The target is a bacterial ArsR family transcriptional regulator.

Target sequence: MNQVTALDSKLDALADPTRRAIVELLVQQPHRASDLADATGVTRSRMSKHLRILLDAGIARDERPAHDARSRVFHLQPDAMNDMRRWLEQLQQQWDAQLQSFKEHVERQAE

Starting antibody Fv, with the heavy and light chains each numbered sequentially: VH: EVQLLESGGGLVQPGGSLRLSCAASGFTFSDYTMAWVRQAPGKGLEWVSLLAVYKDLTYYADSVKGRFTISRDNSKNTLFLQMNRLRVEDTAVYFCVRQRKPSGKYFDLWGRGTLVTVSS VL: DIQMTQSPSTLSASVGDRVTMTCRASQTIEDYLAWYQQKPGKAPKLLIYQASNLQSGIPSRFSGSGSGTEFTLTISSLQPDDVATYYCQQYYGEYTFGLGTKVEIK

Computed backbone of the complex, before any changes:
């Protein structure tokens, strides 16, 4: 998959305020789906759908203890936000450069 | 005493607005998910809206989405339901409810209800 | 939405009778089911949560059972104080309630 498609999936996944809340909770510690549902107020069926979207976007991963397959624990993927962070930083740098170039143009005109 | 007390109900014309309040006492209000459930006269119960503990995330039944807004003021231990563009089918007793914790999406504390009548 | 069907709609029994009422879900809700009692002019009161767990302060004559799509509420020995309408509620998906079973004493 190209870089634009991967970024699009993450942006789509995080457009939902409930999924952003889930990610923020997972930043604090790993959680089971039931813990996330209790905190965010969503139903079990809606939480399963939200977690599927986060898994498919590569933002979250799940872990099942080998002995206890009944209990899935969800974690943030390491580096899940890096491509979004770099994209935002690149946009900010481009914008700053455009503003600086415009400022220098205006200042030269005033001379 | 642990209790919930609703107010703000009344008679309103279709298209009108009302704001319901629910005063909570006897528990740490900010620790609980809160909701509204309604009951049309002589009918069963219908969930309306829910406000979660985490960052006050809000959820609405499809029948009220876009017209009703749930909110709370933790400093006043008060839950609100702003009801806009009211319809005749919104006529009901509205109950303020507390969701049981730690592990429930069911309601262990109910207020007495406040009647909303939407009629020309 | 998950539809909840309660039966019977009205139930008449004598004091001391064993009373049973049912709640059916249109799809599996596992054990995500609660039962409420509502007396006329009053708010509902939680009786049973998670299909079978008795809420604190509720008399032991009340019990719940079932999983998946079929659930029952039983009153082992009906008392005059039990005259009420009983509602089931699922919380597996978007919250829905049954239409209620009205219990009367004949």
């Amino acid at each position: 998959m190209n870089q634009v498609t991967a970024l699009d999936s993450k942006l789509d996944a995080l457009a939902d305020p409930t999924r952003r809340a889930i990610v923020e909770l997972l930043v604090q510690q790993p959680h089971r789906a039931s813990d996330l549902a209790d905190a965010t107020g969503v139903t079990r069926s809606r939480m399963s759908k939200h977690l599927r979207i986060l898994l498919d976007a590569g933002i979250a991963r799940d872990e099942r203890p080998a002995h206890d397959a009944r209990s899935r624990v969800f974690h943030l993927q390491p580096d899940a936000m890096n491509d979004m962070r770099r994209w935002l930083e690149q946009l900010q740098q481009q914008w700053d450069a455009q503003l600086q170039s415009f400022k220098e143009h205006v200042e030269r005109q005033a001379e | 005493e642990v209790q919930l007390l609703e107010s703000g109900g009344g008679l309103v014309q279709p298209g009108g607005s009302l704001r319901l309040s629910c005063a909570a006492s006897g528990f740490t209000f900010s620790d609980y998910t809160m909701a509204w459930v309604r009951q049309a006269p002589g009918k069963g119960l219908e969930w309306v809206s829910l406000l979660a503990v985490y960052k006050d995330l809000t959820y609405y039944a499809d029948s009220v989405k876009g017209r009703f807004t749930i909110s709370r003021d933790n400093s006043k231990n008060t839950l609100f339901l702003q009801m806009n563009r009211l319809r005749v089918e919104d006529t009901a007793v509205y109950f303020c409810v507390r969701q049981r914790k730690p592990s429930g999406k069911y309601f262990d504390l109910w207020g007495r209800g406040t009647l909303v009548t939407v009629s020309s | 939405d998950i539809q909840m069907t309660q039966s019977p709609s009205t139930l008449s029994a004598s004091v001391g009778d064993r009373v049973t009422m049912t709640c059916r879900a249109s799809q599996t809700i596992e054990d995500y089911l609660a039962w409420y009692q509502q007396k006329p002019g009053k708010a509902p009161k939680l009786l049973i949560y998670q299909a079978s767990n008795l809420q604190s302060g509720i008399p032991s004559r009340f019990s719940g059972s079932g999983s998946g799509t079929e659930f029952t509420l039983t009153i082992s020995s009906l008392q005059p104080d039990d005259v009420a309408t009983y509602y089931c509620q699922q919380y597996y998906g978007e919250y829905t309630f049954g239409l209620g079973t009205k219990v009367e004493i004949k």

Every structure and binding outcome here is an in silico prediction, and none has been measured.

First, what do heavy Y54→H and heavy S103→N do to binding?

Prediction: They impair it. The substitutions put a smaller, more polar ring in CDR-H2 and an amide in CDR-H3. Neither this variant nor the starting design settles into a reliable pose, so contacts cannot explain the drop. The starting design remains the incumbent, the best so far.

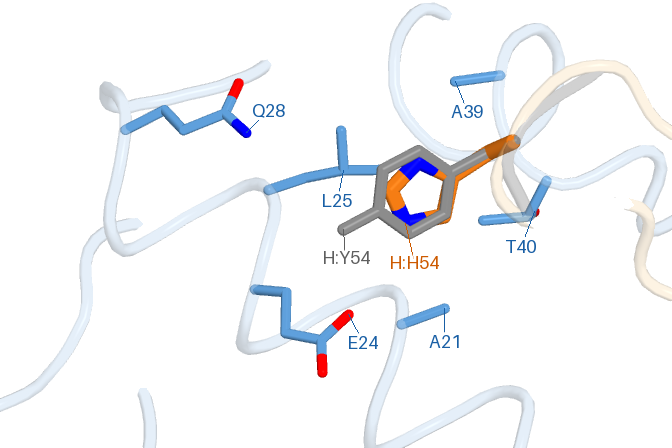
Heavy Y54→H with target A21, E24, L25 and A39, showing the old side chain in gray, the new one in orange and target residues in blue. Dashes in these pictures mark polar contacts in a single prediction; the text follows the consensus of the predictions, so the two can differ.

Does heavy Y54→W reduce the binder's affinity for the target?

Prediction: Yes, affinity seems to decrease. Tryptophan offers a broader ring and gives up tyrosine's hydroxyl. With the binder's placement still uncertain, there is no telling which difference matters, and Y54 stays.

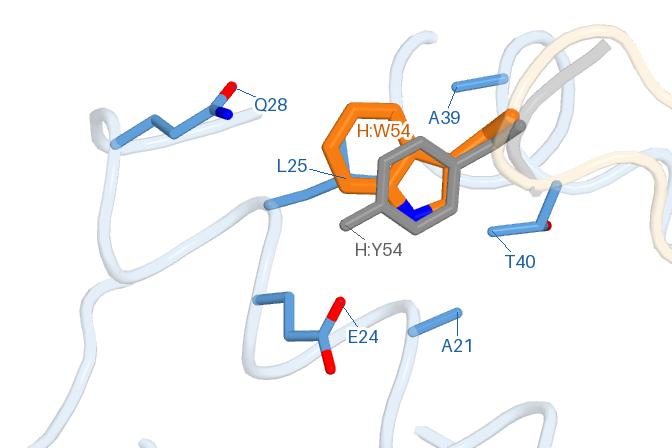
Heavy Y54→W with target A21, E24, L25, Q28 and A39.

Could light G93→P give the binder a tighter hold on the target?

Prediction: No, a looser hold. The most flexible residue gives way to the most constrained, which may restrict CDR-L3 unhelpfully. That is only a guess, since neither version docks convincingly.

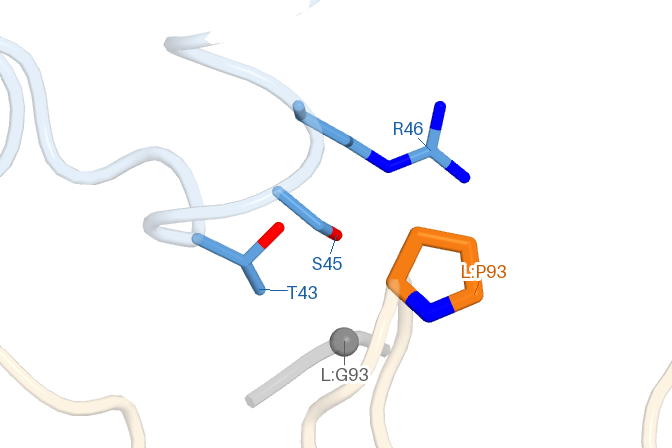
Light G93→P with target T43, S45 and R46.

Can a variant with heavy S103→Y and light Y32→W out-bind the incumbent?

Prediction: No, it falls short. Extra aromatic surface in CDR-H3 and CDR-L1 could in principle bury more of the target, but no well-defined complex emerges. Both substitutions are dropped.

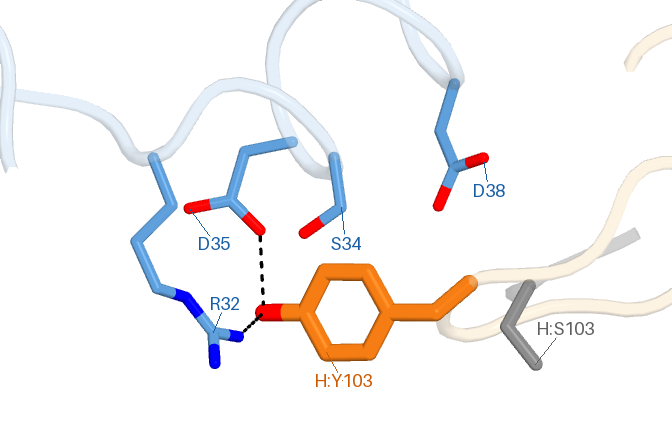
Heavy S103→Y with target R32, S34, D35 and D38.

Briefly: light G93→S with light E94→Y, and the effect on binding?

Prediction: They impair it. These neighbouring substitutions make CDR-L3 bulkier and remove a negative charge. The pose is again unresolved, leaving the loss unexplained and the starting design in place.

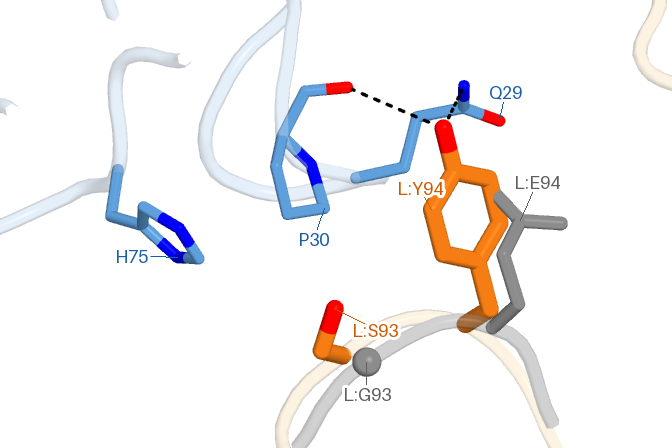
Light G93→S and E94→Y with target Q29, P30 and H75, the old binder laid onto the new pose.

Does heavy P102→G lower affinity?

Prediction: No, affinity seems to increase. The binder now takes up a credible pose, in which the backbone of heavy G102 hydrogen-bonds to target D38. Proline has no backbone NH and locks the chain's geometry, while glycine has that donor and bends freely. Either property could help CDR-H3 meet the aspartate. This variant becomes the incumbent.

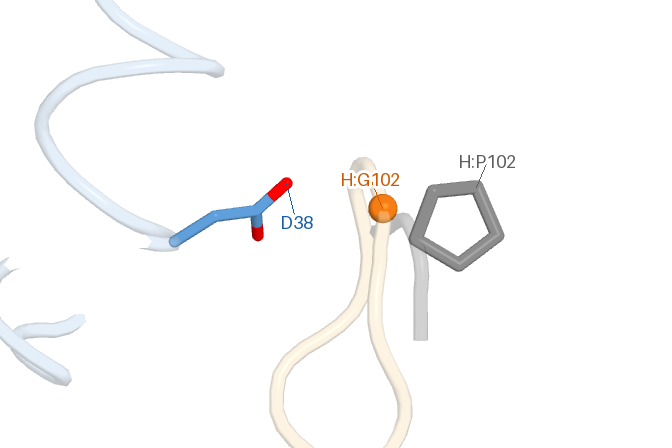
Heavy P102→G with target D38, the old binder laid onto the new pose.

Could heavy A52→T and heavy Y54→H tighten the hold?

Prediction: No, a much looser hold. In the incumbent, heavy A52 rests against target T40. Heavy Y54 lies across target A21, L25 and A39, hydrogen-bonds to E24 and makes a main-chain bond with A39.

The variant has no dependable pose. A branched threonine may crowd the space beside target T40, and histidine may cover the nonpolar helical patch poorly, but the two effects cannot be separated. Neither substitution is kept.

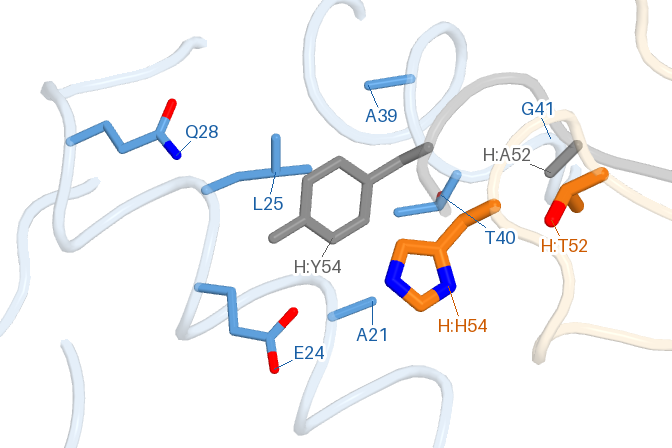
Heavy A52→T and Y54→H with target A21, E24, L25, A39 and T40.

Can the heavy G102→D variant beat the incumbent?

Prediction: No, it falls short. Heavy G102 offers its backbone to target D38, and with aspartate there the pose becomes uncertain. A likely reason is that one carboxylate now has to approach another, though the loop may also miss glycine's flexibility. G102 stays.

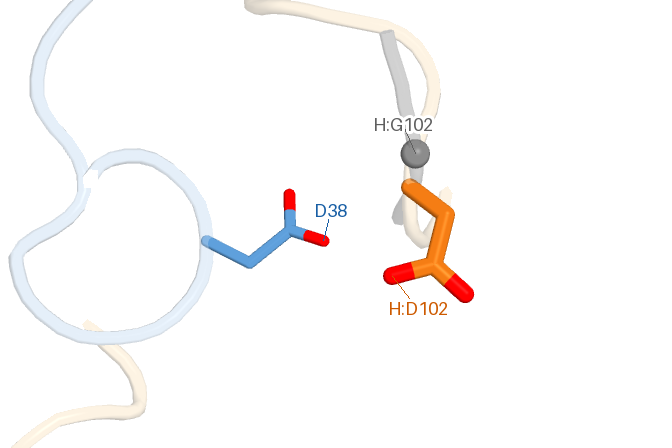
Heavy G102→D with target D38, the variant laid onto the earlier design's pose.

What do heavy Y59→F and light G93→L mean for binding?

Prediction: They impair it severely. Heavy Y59, in CDR-H2, hydrogen-bonds to target T18 and the backbone of T40, and leans on T40 and V42. Light G93 only grazes target T43 and S45.

Phenylalanine lacks the hydroxyl for such bonds, and leucine brings greasy bulk to a polar stretch of the target. The variant no longer docks reliably, and either substitution could be responsible. Both are discarded.

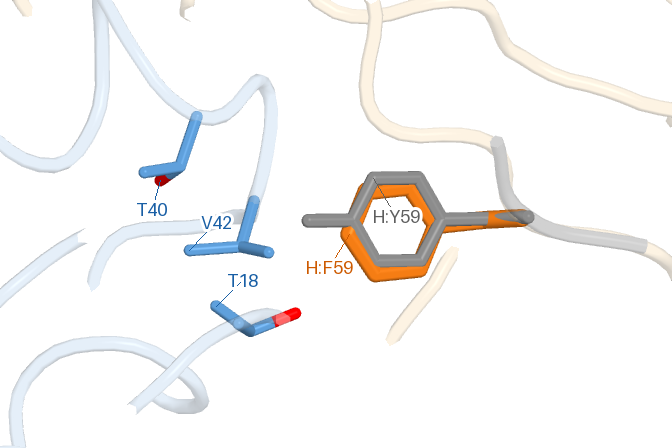
Heavy Y59→F with target T18, T40 and V42, the variant laid onto the earlier design's pose.

Do heavy Q99→R and heavy S103→D reduce affinity?

Prediction: No, affinity seems to increase. At the base of CDR-H3, heavy Q99 hydrogen-bonds to the backbone of target G41. R99 keeps that bond, reaches the backbones of A37 and V42 as well, and presses against G41. This is where a target helix ends and turns into a loop, and such places tend to expose carbonyl oxygens that suit arginine's fan of donors.

Heavy S103 has no lasting contact, and D103 merely brushes target S34. Heavy Y59 also picks up packing against target G41. The contacts point toward the arginine, but the substitutions arrive together, and both pass into the new incumbent.

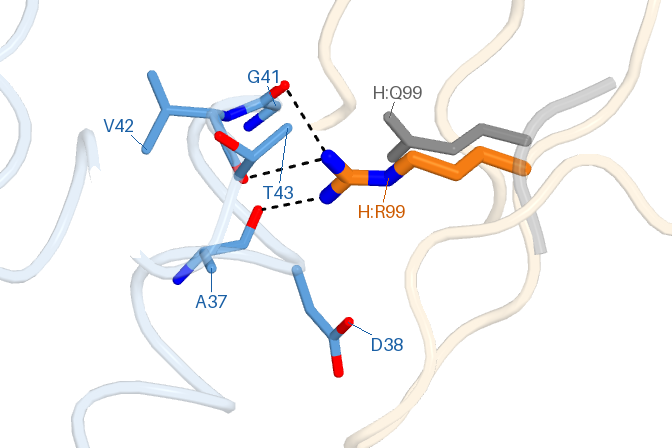
Heavy Q99→R with target A37, D38, G41, V42 and T43.

Could heavy Y54→K and heavy L57→S give a firmer grip?

Prediction: No, a far weaker one. Heavy Y54 covers target A21, E24, L25 and A39, while heavy L57 sits against target P17 and T40. Lysine might seem a good partner for E24, but the pair strips much of the hydrophobic surface from CDR-H2, and the pose dissolves into uncertainty. The lost packing probably outweighs any charge attraction, so the incumbent stands.

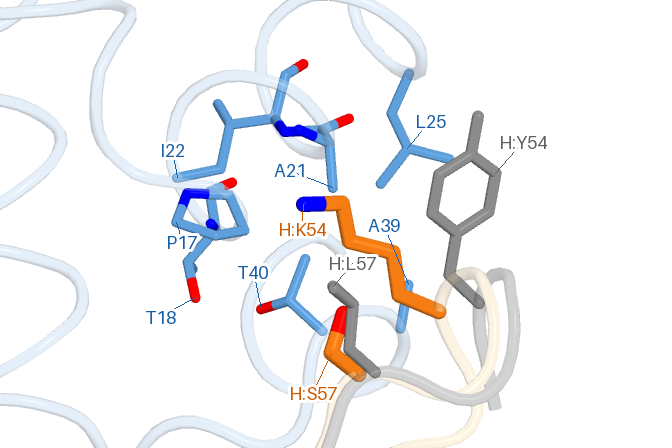
Heavy Y54→K and L57→S with target P17, A21, L25, A39 and T40, the variant laid onto the earlier design's pose.

Can heavy K105→D together with light Y92→D out-bind the incumbent?

Prediction: Yes, it can. Heavy K105, in CDR-H3, touches target A37 and forms a salt bridge with D38. D105 changes partners: it lies against target T43 and R44, hydrogen-bonds to the R44 backbone and forms a salt bridge with its side chain.

In CDR-L3, light Y92 packs against target R44 and S45 and bonds to S45 through its own backbone. D92 gives up the packing but still has a backbone bond to S45 and adds a side-chain one. Light Y32 loses touch with target R44. Acidic residues plausibly suit this basic stretch of the target well enough to repay those losses. Both are carried forward, with the credit shared.

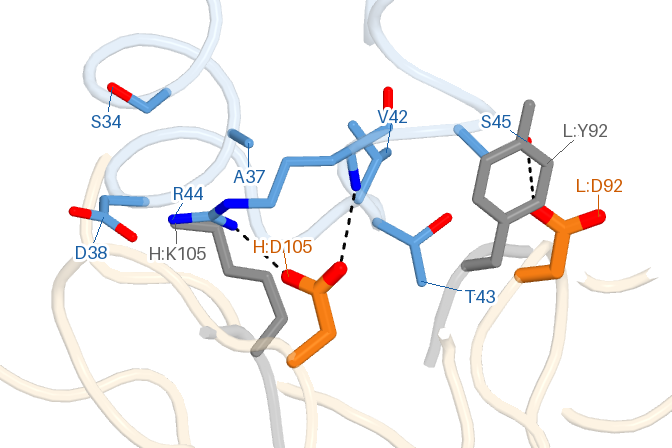
Heavy K105→D and light Y92→D with target A37, D38, T43, R44 and S45.

Briefly: heavy Y59→I with heavy G102→E, and binding?

Prediction: They impair it. Heavy I59 retains only the packing against target V42, losing tyrosine's hydrogen bonds to T18 and T40 and its contact with G41. Heavy G102 bonds through its backbone to target D38 and R44, whereas E102 hardly reaches D38. The result echoes heavy G102→D and suggests that acids fit poorly there, although isoleucine may contribute. The incumbent is unchanged.

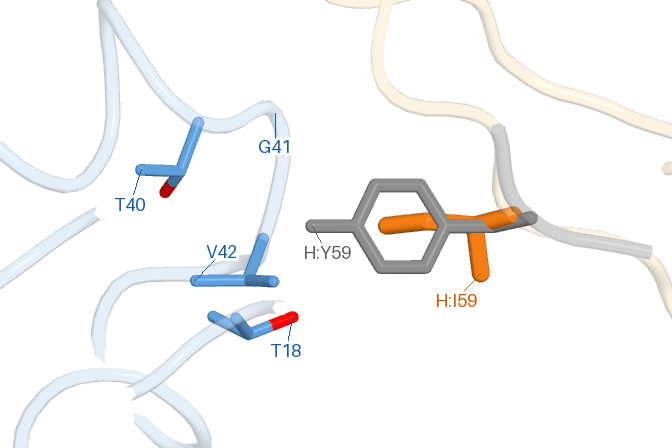
Heavy Y59→I with target T18, T40, G41 and V42.

Does heavy Y54→W reduce affinity in the present incumbent?

Prediction: No, affinity seems steady. Heavy W54 preserves the packing on target A21, L25 and A39 and the main-chain bond with A39. It loses contact with E24, including the hydrogen bond, and reaches Q28 instead, apparently an even trade. The same substitution is predicted to hurt the starting design, so its effect depends on the rest of the binder. With no gain, Y54 stays.

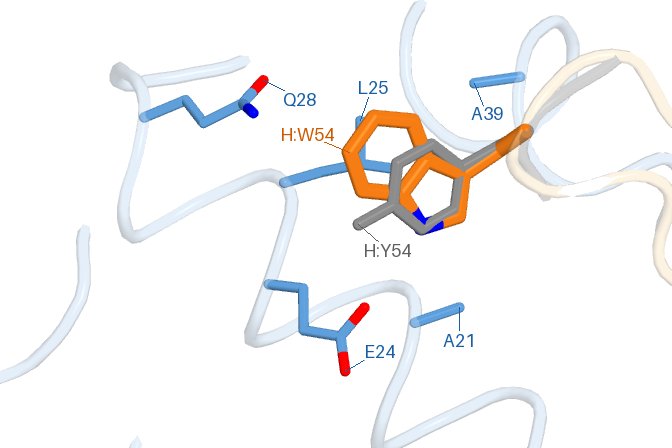
Heavy Y54→W with target A21, E24, L25, Q28 and A39.

Could heavy V53→P and light G93→E strengthen the hold?

Prediction: Yes, a tighter hold. Heavy V53 makes a main-chain hydrogen bond with target A39. P53, having no backbone NH, packs against A39 instead and may stiffen CDR-H2. Light G93 bonds through its backbone to target T43, while E93 reaches out to form a salt bridge with K49.

Nearby, light D92 shifts its backbone bond from target S45 to T43, and heavy K101 comes to rest on target D38. Glutamate offers the basic helix a negative charge that proline, serine and leucine at light 93 cannot, though its share of the gain is not isolated. Both substitutions join the incumbent.

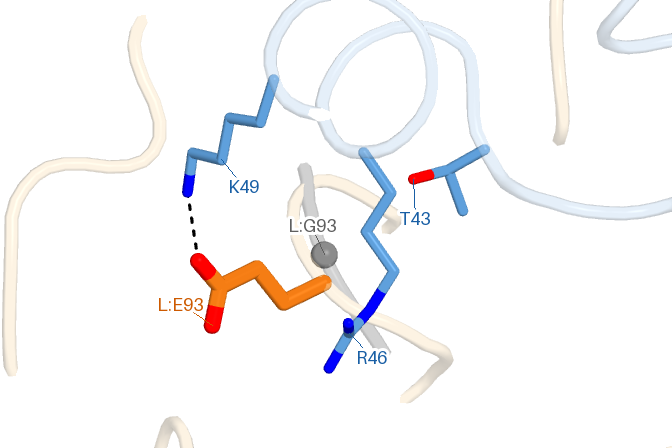
Light G93→E with target T43, R46 and K49.

Can the heavy Y59→L variant outdo the incumbent?

Prediction: No, it ties. Heavy L59 makes no persistent contact, giving up tyrosine's hydrogen bonds to target T18 and T40 and its packing along T40, G41 and V42. Meanwhile, light E93 and E94 both form salt bridges with target R46, and E94 packs against it.

Those gains may offset the loss. The tyrosine is thus dispensable in this background, which cautions against blaming heavy 59 alone for the earlier paired losses. A tie leaves Y59 in place.

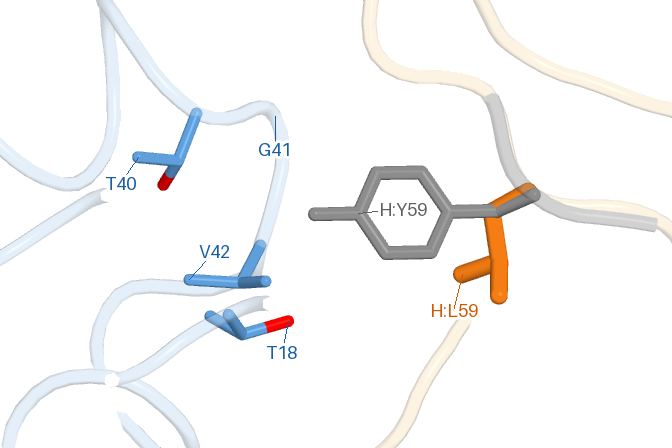
Heavy Y59→L with target T18, T40, G41 and V42.

What does heavy K101→R do to binding?

Prediction: It has no clear effect. Heavy K101, in CDR-H3, packs against target D38, and R101 adds a salt bridge to that contact. The contacts do not explain the tie, though salt bridges exposed to water often yield little net energy. K101 is retained.

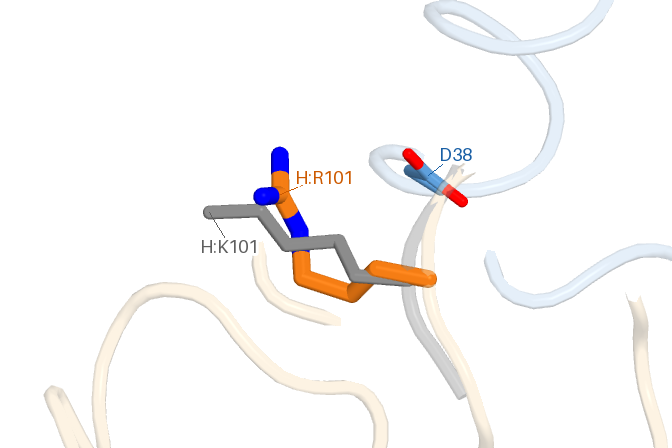
Heavy K101→R with target D38.

The best design overall carries heavy V53→P, Q99→R, P102→G, S103→D and K105→D, along with light Y92→D and G93→E. It is predicted to bind far better than the starting design, with moderate confidence in the modelled interface.

Final sequence: VH: EVQLLESGGGLVQPGGSLRLSCAASGFTFSDYTMAWVRQAPGKGLEWVSLLAPYKDLTYYADSVKGRFTISRDNSKNTLFLQMNRLRVEDTAVYFCVRRRKGDGDYFDLWGRGTLVTVSS VL: DIQMTQSPSTLSASVGDRVTMTCRASQTIEDYLAWYQQKPGKAPKLLIYQASNLQSGIPSRFSGSGSGTEFTLTISSLQPDDVATYYCQQYDEEYTFGLGTKVEIK

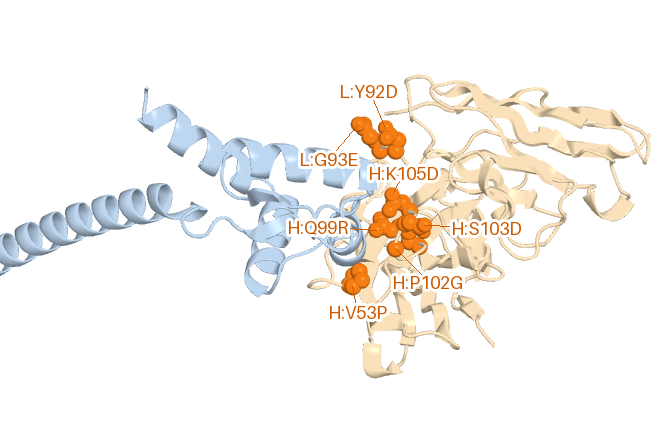
The whole final complex, with the target in pale blue, the binder in pale orange and side chains that differ from the start as orange spheres.

So what does this target want? On the patch formed by target A21, L25, A39 and T40, the predictions favor close, largely nonpolar packing from CDR-H2. That means a large aromatic at heavy 54, tyrosine or, once the interface is established, tryptophan, flanked by A52, P53 and L57. Heavy K55 pairs with target E24 at the edge. Heavy Y59 links target T18 to the T40–V42 loop, although leucine there can be tolerated.

Around the helix end from target A37 to V42, they favor hydrogen-bond donors: arginine at heavy 99 for the target's backbone, and glycine at heavy 102 to bring the binder's own backbone up to D38. Heavy 101 accepts lysine or arginine. Along target T43 to K49, they favor acids at heavy 105, light 92 and light 93. The final model shows the light E93 salt bridge to target K49, while heavy D105 holds target R44 through packing and a backbone bond. Apart from glycine at heavy 102, each of these gains comes from a pair of substitutions, so the individual assignments are inferences.

The predictions argue against proline or an acid at heavy 102, against swapping the packing residues of CDR-H2 for more polar ones, and against proline or greasy bulk at light 93. They also give no reason to count every added salt bridge as a gain.